Client: The target is a Peptidase S24/S26A/S26B/S26C domain-containing protein from Weeksellaceae, possibly just one domain of it.

Target sequence: MIKDKETVFFAKVSGDSLSGIGIFDGNLLVIQKGMLPVENDIIVVFLNDEYYVKKYKPSYKRNSSELKEIRLKSENPAYNDLYADENSEFFYWGLVTSNINIFR

Starting nanobody, numbered sequentially along the chain: QVQLQESGGGLVQAGGSLRLSCTASGRTYIISSMGWFRQAPGKEREFVATVTWVGGSTDYADSVKGRFTISRDNAKNTVYLQMNSLKPEDTAVYYCAASRRLRSTRPENYDYWGQGTQVTVSS

Co-folded model of the target and the binder:
């Protein structure tokens, strides 16, 4: 479902780190820009020189709104989670709203 | 790349309030955090406040904690600094800054800077 009133983008998946939720190599992602993510959204992010598609898992200091770090969770047990902290070059690019399987 | 434009500075009496604004334009999607720094005559530029763009986490210098509040408006690519209970020692040029890093209080970690806006607090 497309909710962004301004821009929607398409990107081809490379790799299988989200295969546990049905996103496979060669799939086409529908990405909505202009919306901030909430926990558990699938997002496109830039971390340190690479773009990733991961599940968004922010972590806060106890009893605080101060961000401790952002965990970028894989949905494939063969892959480790990534973490963004104060030393990371990090930016959120867009929200994955749909996944398209193209058979031909 | 990214341009920052501050506004809202001025002259105010001690105990008063001001609200500073900073609007980002250009390639704003690469911004991970924004903040405010200040520089008084004859002093080094010092950290005031920062907010992470995603997540909204805030941090403040001890000297302003409890009096200043940083906030963001994502639709306008703007951050605000609400300054309450102003003191003469808050007199400085206030600079908006933006970083590609998730969070930092160190000025060398900020990639983009505004031109600054003067805040003068009279006794």
């Amino acid at each position: 479902m497309i909710k962004d009133k301004e821009t929607v983008f398409f990107a081809k998946v490379s790799g299988d780190s989200l295969s546990g939720i049905g996103i496979f190599d060669g799939n086409l992602l529908v990405i909505q820009k202009g919306m901030l993510p909430v926990e558990n959204d699938i997002i496109v992010v830039f971390l340190n020189d690479e773009y990733y598609v991961k599940k968004y898992k922010p972590s806060y200091k106890r009893n605080s709104s101060e961000l401790k770090e952002i965990r970028l969770k894989s949905e494939n047990p063969a892959y480790n989670d990534l973490y963004a902290d104060e030393n990371s070059e990090f930016f959120y690019w867009g929200l994955v709203t749909s996944n398209i399987n193209i058979f031909r | 790349q990214v341009q920052l434009q501050e506004s809202g500075g001025g002259l105010v009496q001690a105990g008063g309030s001001l609200r500073l604004s900073c609007t980002a334009s250009g390639r704003t999607y690469i911004i991970s955090s924004m903040g405010w720094f200040r520089q008084a005559p004859g002093k080094e530029r010092e950290f005031v406040a920062t907010v992470t763009w995603v997540g909204g986490s805030t941090d403040y210098a001890d000297s302003v904690k409890g009096r200043f509040t940083i906030s963001r408006d994502n639709a306008k690519n703007t951050v605000y600094l609400q300054m309450n209970s102003l003191k003469p020692e808050d007199t400085a040029v206030y600079y908006c800054a933006a970083s590609r890093r998730l969070r930092s209080t160190r000025p060398e970690n900020y990639d983009y800077w505004g031109q600054g806006t003067q805040v003068t607090v009279s006794s």

Consultant: The structures and outcomes we discuss are computed by a structural model, so they are plausible but unmeasured.

Client: Characterise the binding outcome of S57Q in the nanobody's CDR2 with R103H in CDR3.

Consultant: Predicted binding is impaired. Neither this design nor the start has a reliable placement on the target, so contacts cannot tell us why.

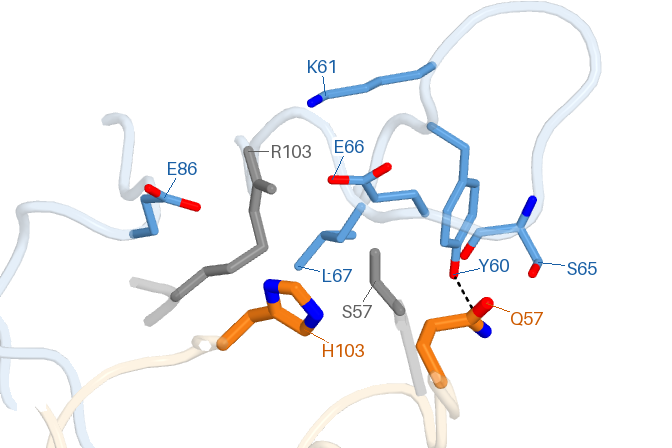
S57Q and R103H near target Y60, E66, L67 and E86, with old side chains gray, new ones orange and target residues blue. In every panel, a dashed line is a polar contact in that particular model; the description keeps to bonds found in a majority of the models.

Client: Do R101Q and L102V in CDR3 undermine the starting design?

Consultant: Yes, the model expects weaker binding. They remove a positive charge and shorten a hydrophobic side chain, but the pose is too uncertain to interpret.

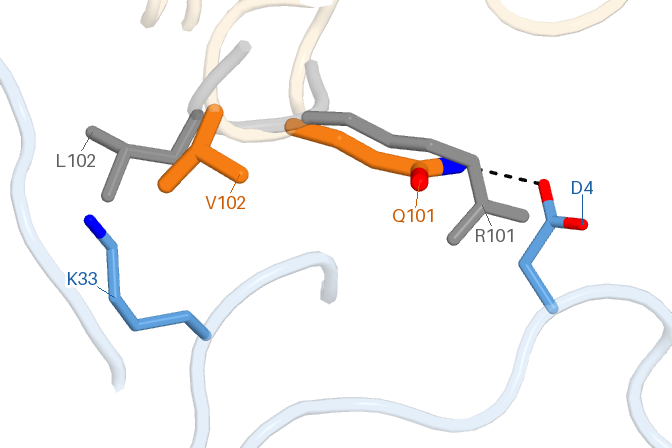
R101Q and L102V with target D4 and K33, the old binder laid onto the new pose.

Client: Give me a call on R103S: keep, cut, or indifferent?

Consultant: Cut; predicted binding worsens. Trading arginine for a small polar residue leaves the placement unresolved.

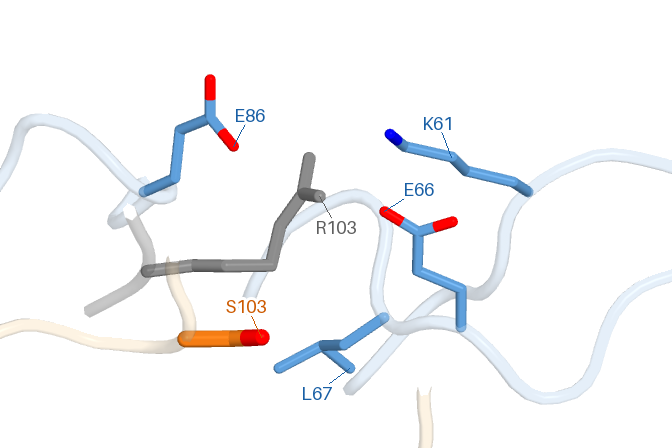
R103S near target K61, E66, L67 and E86.

Client: Would S32Y in CDR1 with S57M tighten or loosen the grip?

Consultant: Loosen it, by prediction. Both serines become bulkier, and there are still no dependable contacts to explain the result. The start remains the best design so far.

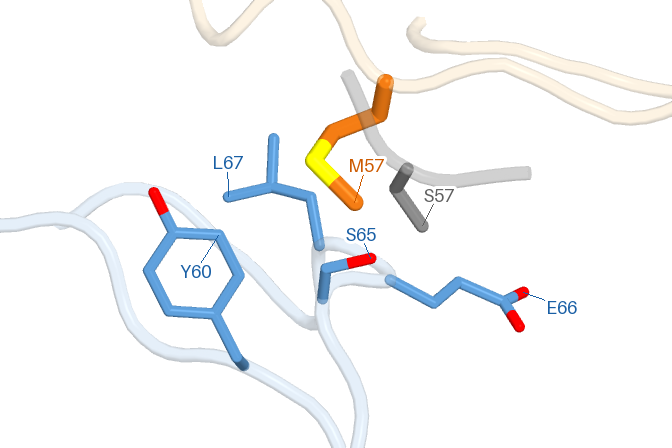
S57M near target Y60, S65, E66 and L67.

Client: How would you characterise G55T in CDR2?

Consultant: Predicted binding improves greatly, and we carry it forward. A credible pose appears, with T55 resting against target L67 and I70. Glycine has no side chain to offer these hydrophobic residues. Threonine supplies a methyl group, and its branching may also steady the loop.

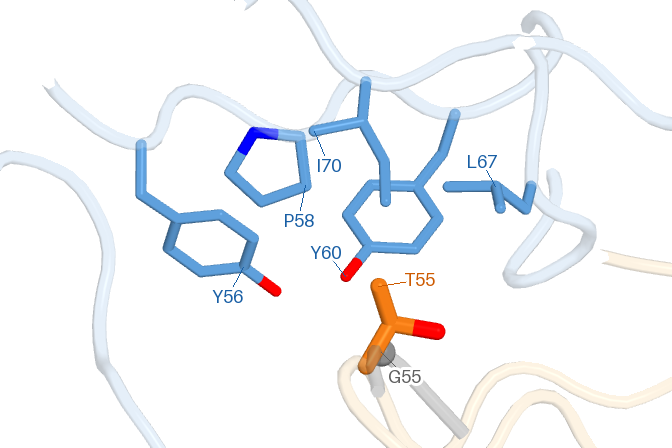
G55T near target Y56, P58, Y60, L67 and I70.

Client: Do Y29D in CDR1 and R103F undermine the best design so far?

Consultant: No, they build on it in the model, and both stay. R103 forms salt bridges with target E66 and E86, but lies near the positive K61. F103 gives up the bridges, avoids that repulsion and lies against target L67, K68, D85 and E86. D29 only grazes target M1 and F91, whereas Y29 packs against F91. Binder D59 also meets target E66. The new packing at 103 may outweigh the losses, though neither substitution is isolated.

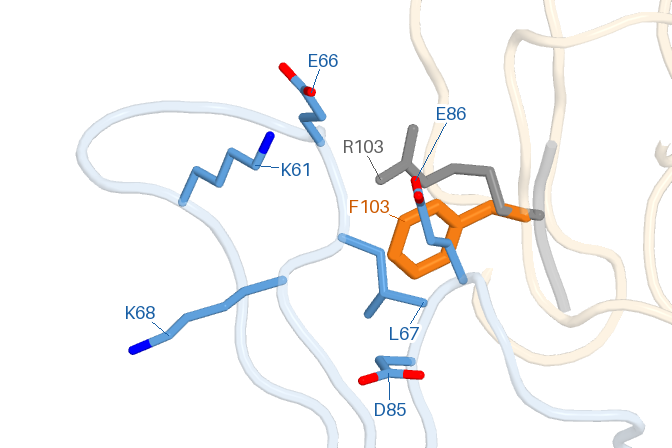
R103F near target K61, E66, L67, K68, D85 and E86.

Client: Keep or cut S32G with T55G?

Consultant: Cut; computed binding worsens. G32 loses serine's hydrogen bond to the target's F90 backbone, and G55 loses the packing against L67 and I70. Binder T52, V54 and S57 also lose contacts, although R101 gains a hydrogen bond to the target's E86 backbone. Given threonine's earlier effect, I suspect position 55.

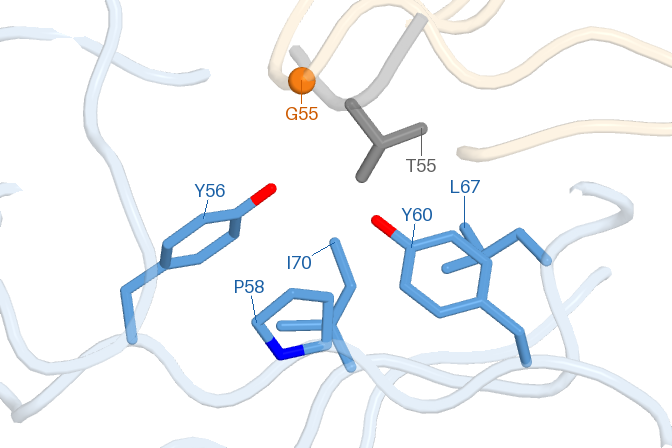
T55G near target Y56, P58, Y60, L67 and I70.

Client: Would L102W tighten or loosen the grip?

Consultant: Loosen it sharply, the model predicts. L102 nestles among target L67, I70, A84, D85 and F90, while its backbone hydrogen-bonds with that of S88. With tryptophan, the pose becomes unreliable. The pocket probably fits leucine but cannot take a double ring.

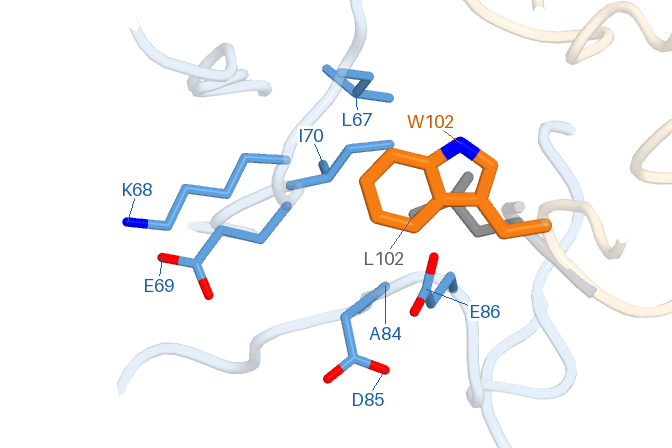
L102W near target L67, I70, A84, D85 and E86.

Client: Characterise the outcome of I31Y with S32G in CDR1.

Consultant: Improved binding is predicted, making this the best design so far. I31 packs against target M1 and shares a backbone hydrogen bond with it, while S32 bonds to the target's F90 backbone. Their replacements merely brush F90 and F91. Binder S57 and D59 also lose their packing against target Y60 and E66. These contacts do not explain the gain; glycine may let the loop settle more comfortably.

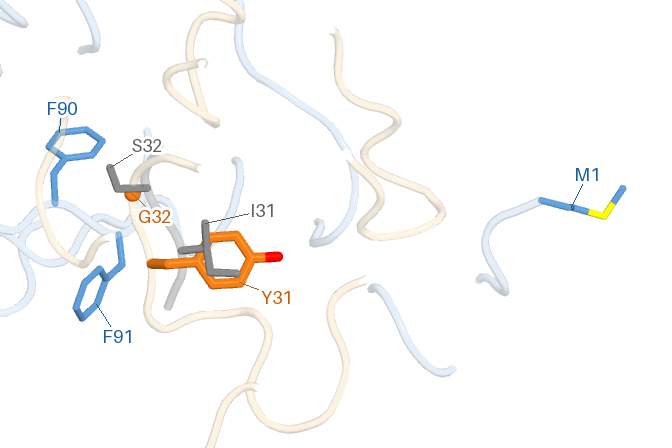
I31Y and S32G near target M1, F90 and F91.

Client: Do T52N in CDR2 and F103Y undermine that design?

Consultant: Yes, severely, according to the prediction. T52 sits against target L67, which the more polar N52 scarcely reaches. Y103 keeps target E86 but loses L67 and D85. Binder V54 also leaves target Y56, and framework N74 loses its hydrogen bond to the target's G34 backbone. Poorer coverage of L67 may be the cause, but this pair alone cannot assign blame.

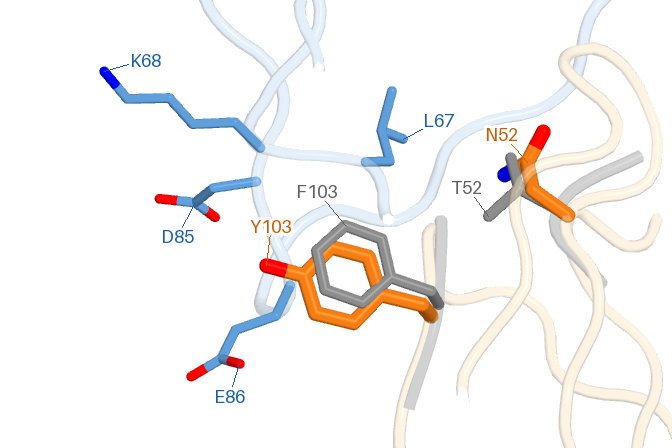
T52N and F103Y near target L67, K68, D85 and E86.

Client: What is your call on R100N with L102G in CDR3?

Consultant: Cut; predicted binding is far worse, with no trustworthy pose. R100 makes a salt bridge with target E89, packs against E89 and F91, and pairs backbones with F90. Asparagine lacks its charge and reach, while glycine would leave leucine's pocket empty. Either loss could be responsible.

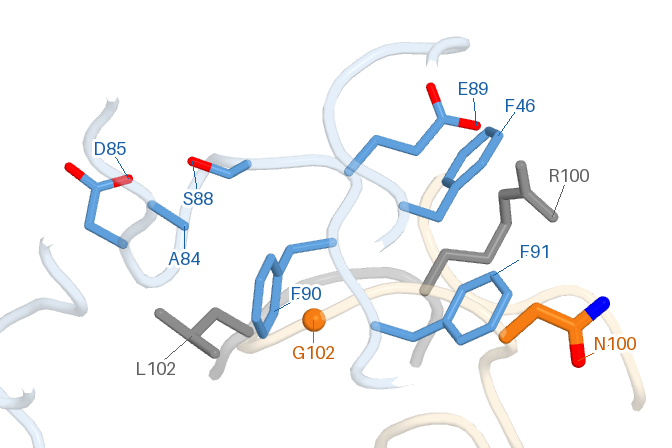
R100N and L102G near target F46, A84, S88, E89, F90 and F91.

Client: Would Y31I with F103R tighten or loosen the grip?

Consultant: It is expected to loosen. Position 31 makes only glancing contact either way. R103 recovers its salt bridges to target E66 and E86 and bonds to the L67 backbone, but approaches K61 again and loses phenylalanine's packing against L67 and D85. Salt bridges exposed to water often contribute little, which could explain this, although the reversion at 31 may matter too.

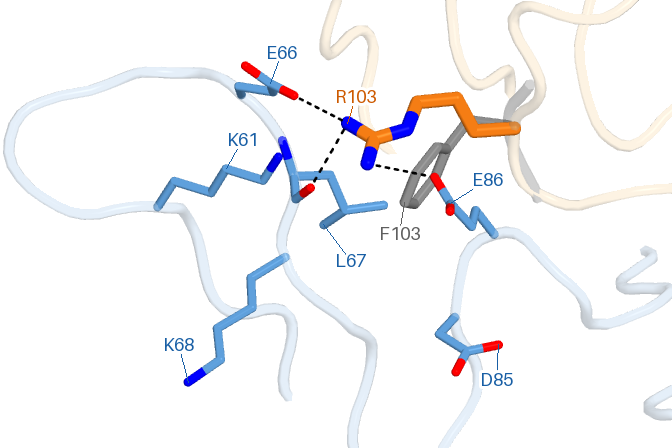
F103R near target K61, E66, L67, K68, D85 and E86.

Client: Characterise G32S on its own.

Consultant: Modelled binding is impaired. Where glycine hardly meets the target, serine packs against F90 and hydrogen-bonds to its backbone. Yet binder R100 loses its packing against target F91, which binder D29 picks up. This isolates a preference for glycine in the current design, perhaps because it lets R100 sit better.

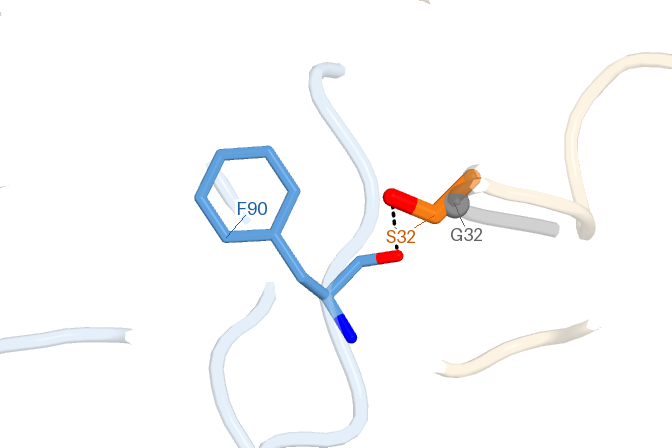
G32S beside target F90.

Client: Do T55F and R100K undermine the best design so far?

Consultant: Yes, predicted binding falls steeply and the placement becomes uncertain. Phenylalanine may be too large for threonine's spot against target L67 and I70. Lysine keeps the charge, but lacks arginine's flat, branched tip and may engage target E89 and F91 less well. Their effects cannot be separated.

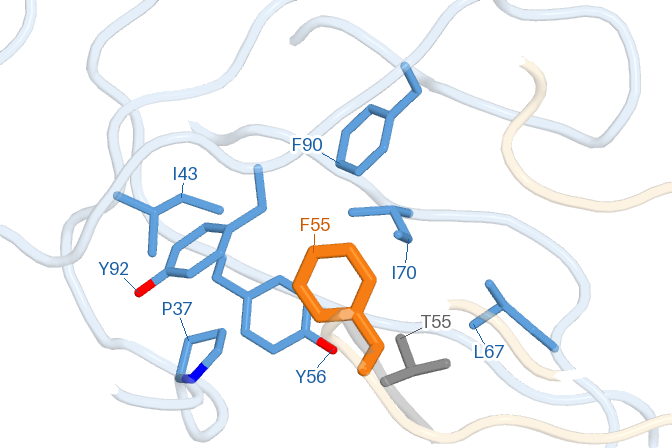
T55F near target P37, Y56, L67, I70, F90 and Y92.

Client: Keep, cut, or indifferent on I30W in CDR1 with R101Y?

Consultant: Cut; binding worsens in the model. Y101 lies against target N87, S88 and E89, which R101 only skims. However, W30 largely loses isoleucine's contact with target F91. Binder R100 loses F91 too, while D29 gains it. That exchange also accompanies G32S, suggesting that it matters which residues cover this ring.

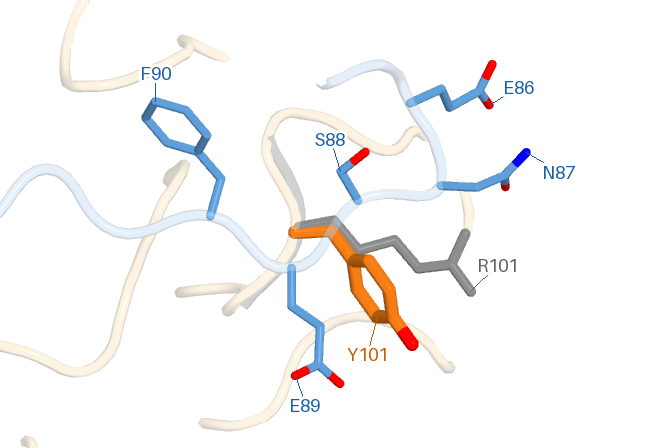
R101Y near target E86, N87, S88, E89 and F90.

Client: Would R100S with F103L tighten or loosen the grip?

Consultant: Loosen it greatly, by prediction. S100 retains the backbone bond with target F90 and hydrogen-bonds to E89, but the salt bridge and packing disappear. L103 touches target E86 and bonds to its backbone, yet loses L67 and D85. Binder T52 also leaves L67, while R101 gains target N87. Arginine's side chain looks important at 100, though it never changes alone.

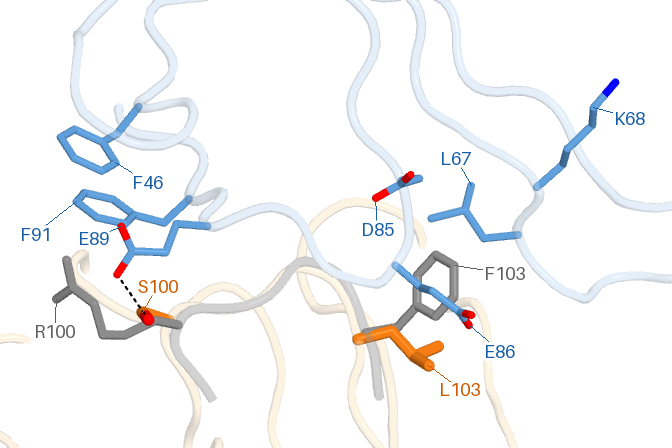
R100S and F103L near target L67, D85, E86, E89 and F91.

Client: How would you characterise F103Y alone?

Consultant: Predicted binding is essentially unchanged, so F103 stays. Tyrosine preserves the ring's contacts with target L67, D85 and E86, and adds a hydrogen bond to the K68 backbone without evident benefit. This points to T52N, alone or in combination, as the problem in the earlier pair.

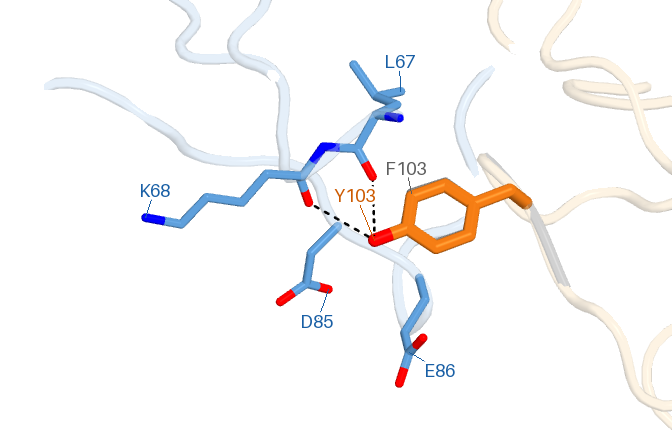
F103Y near target L67, K68, D85 and E86.

Client: Do D59Q in CDR2 and F103V undermine the best design so far?

Consultant: No, they keep pace in the model, and are not adopted. D59 sits near the like-charged target E66, whereas neutral Q59 packs against it and forms a hydrogen bond. V103 retains only target E86, and binder S57 loses target L67. Relief of repulsion may offset the lost packing.

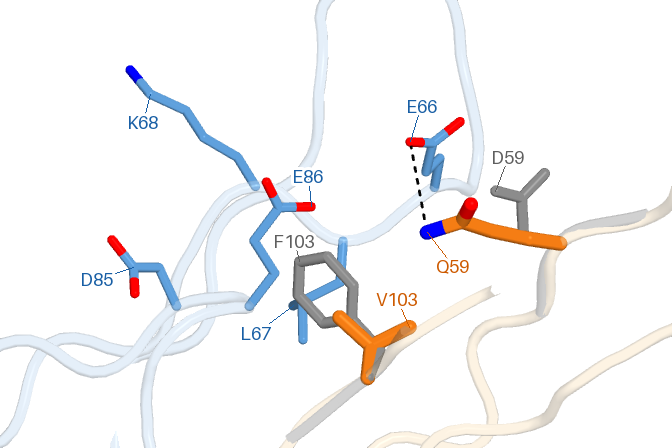
D59Q and F103V near target E66, L67, K68, D85 and E86.

Client: Which design is best overall?

Consultant: The one carrying Y29D, I31Y, S32G, G55T and R103F. It has a confidently modelled interface and is predicted to bind far better than the start.

Final sequence: QVQLQESGGGLVQAGGSLRLSCTASGRTDIYGSMGWFRQAPGKEREFVATVTWVTGSTDYADSVKGRFTISRDNAKNTVYLQMNSLKPEDTAVYYCAASRRLFSTRPENYDYWGQGTQVTVSS

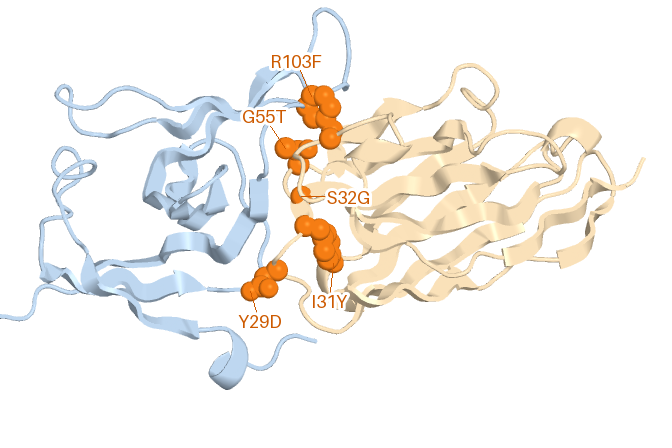
The final complex, with the target pale blue, the binder pale orange and side chains that differ from the start as orange spheres.

Client: What does this target want from a binder?

Consultant: The predictions favor close-fitting coverage of target L67, I70 and F90. That means compact threonine at binder 55, leucine at 102 and probably threonine at 52, with V54 against target P37, Y56, F90 and Y92. At 103 they favor phenylalanine or tyrosine, although valine is tolerated alongside Q59.

Along target E89 to F91, they favor R100 for its salt bridge, packing and backbone pairing, with I30 against F91 and glycine at 32.

They disfavor tryptophan at 102 and serine at 32 and, less certainly, glycine or a large ring at 55, asparagine at 52 and any replacement of R100. Extra hydrogen bonds or salt bridges do not reliably improve predicted binding here, especially when existing packing is lost.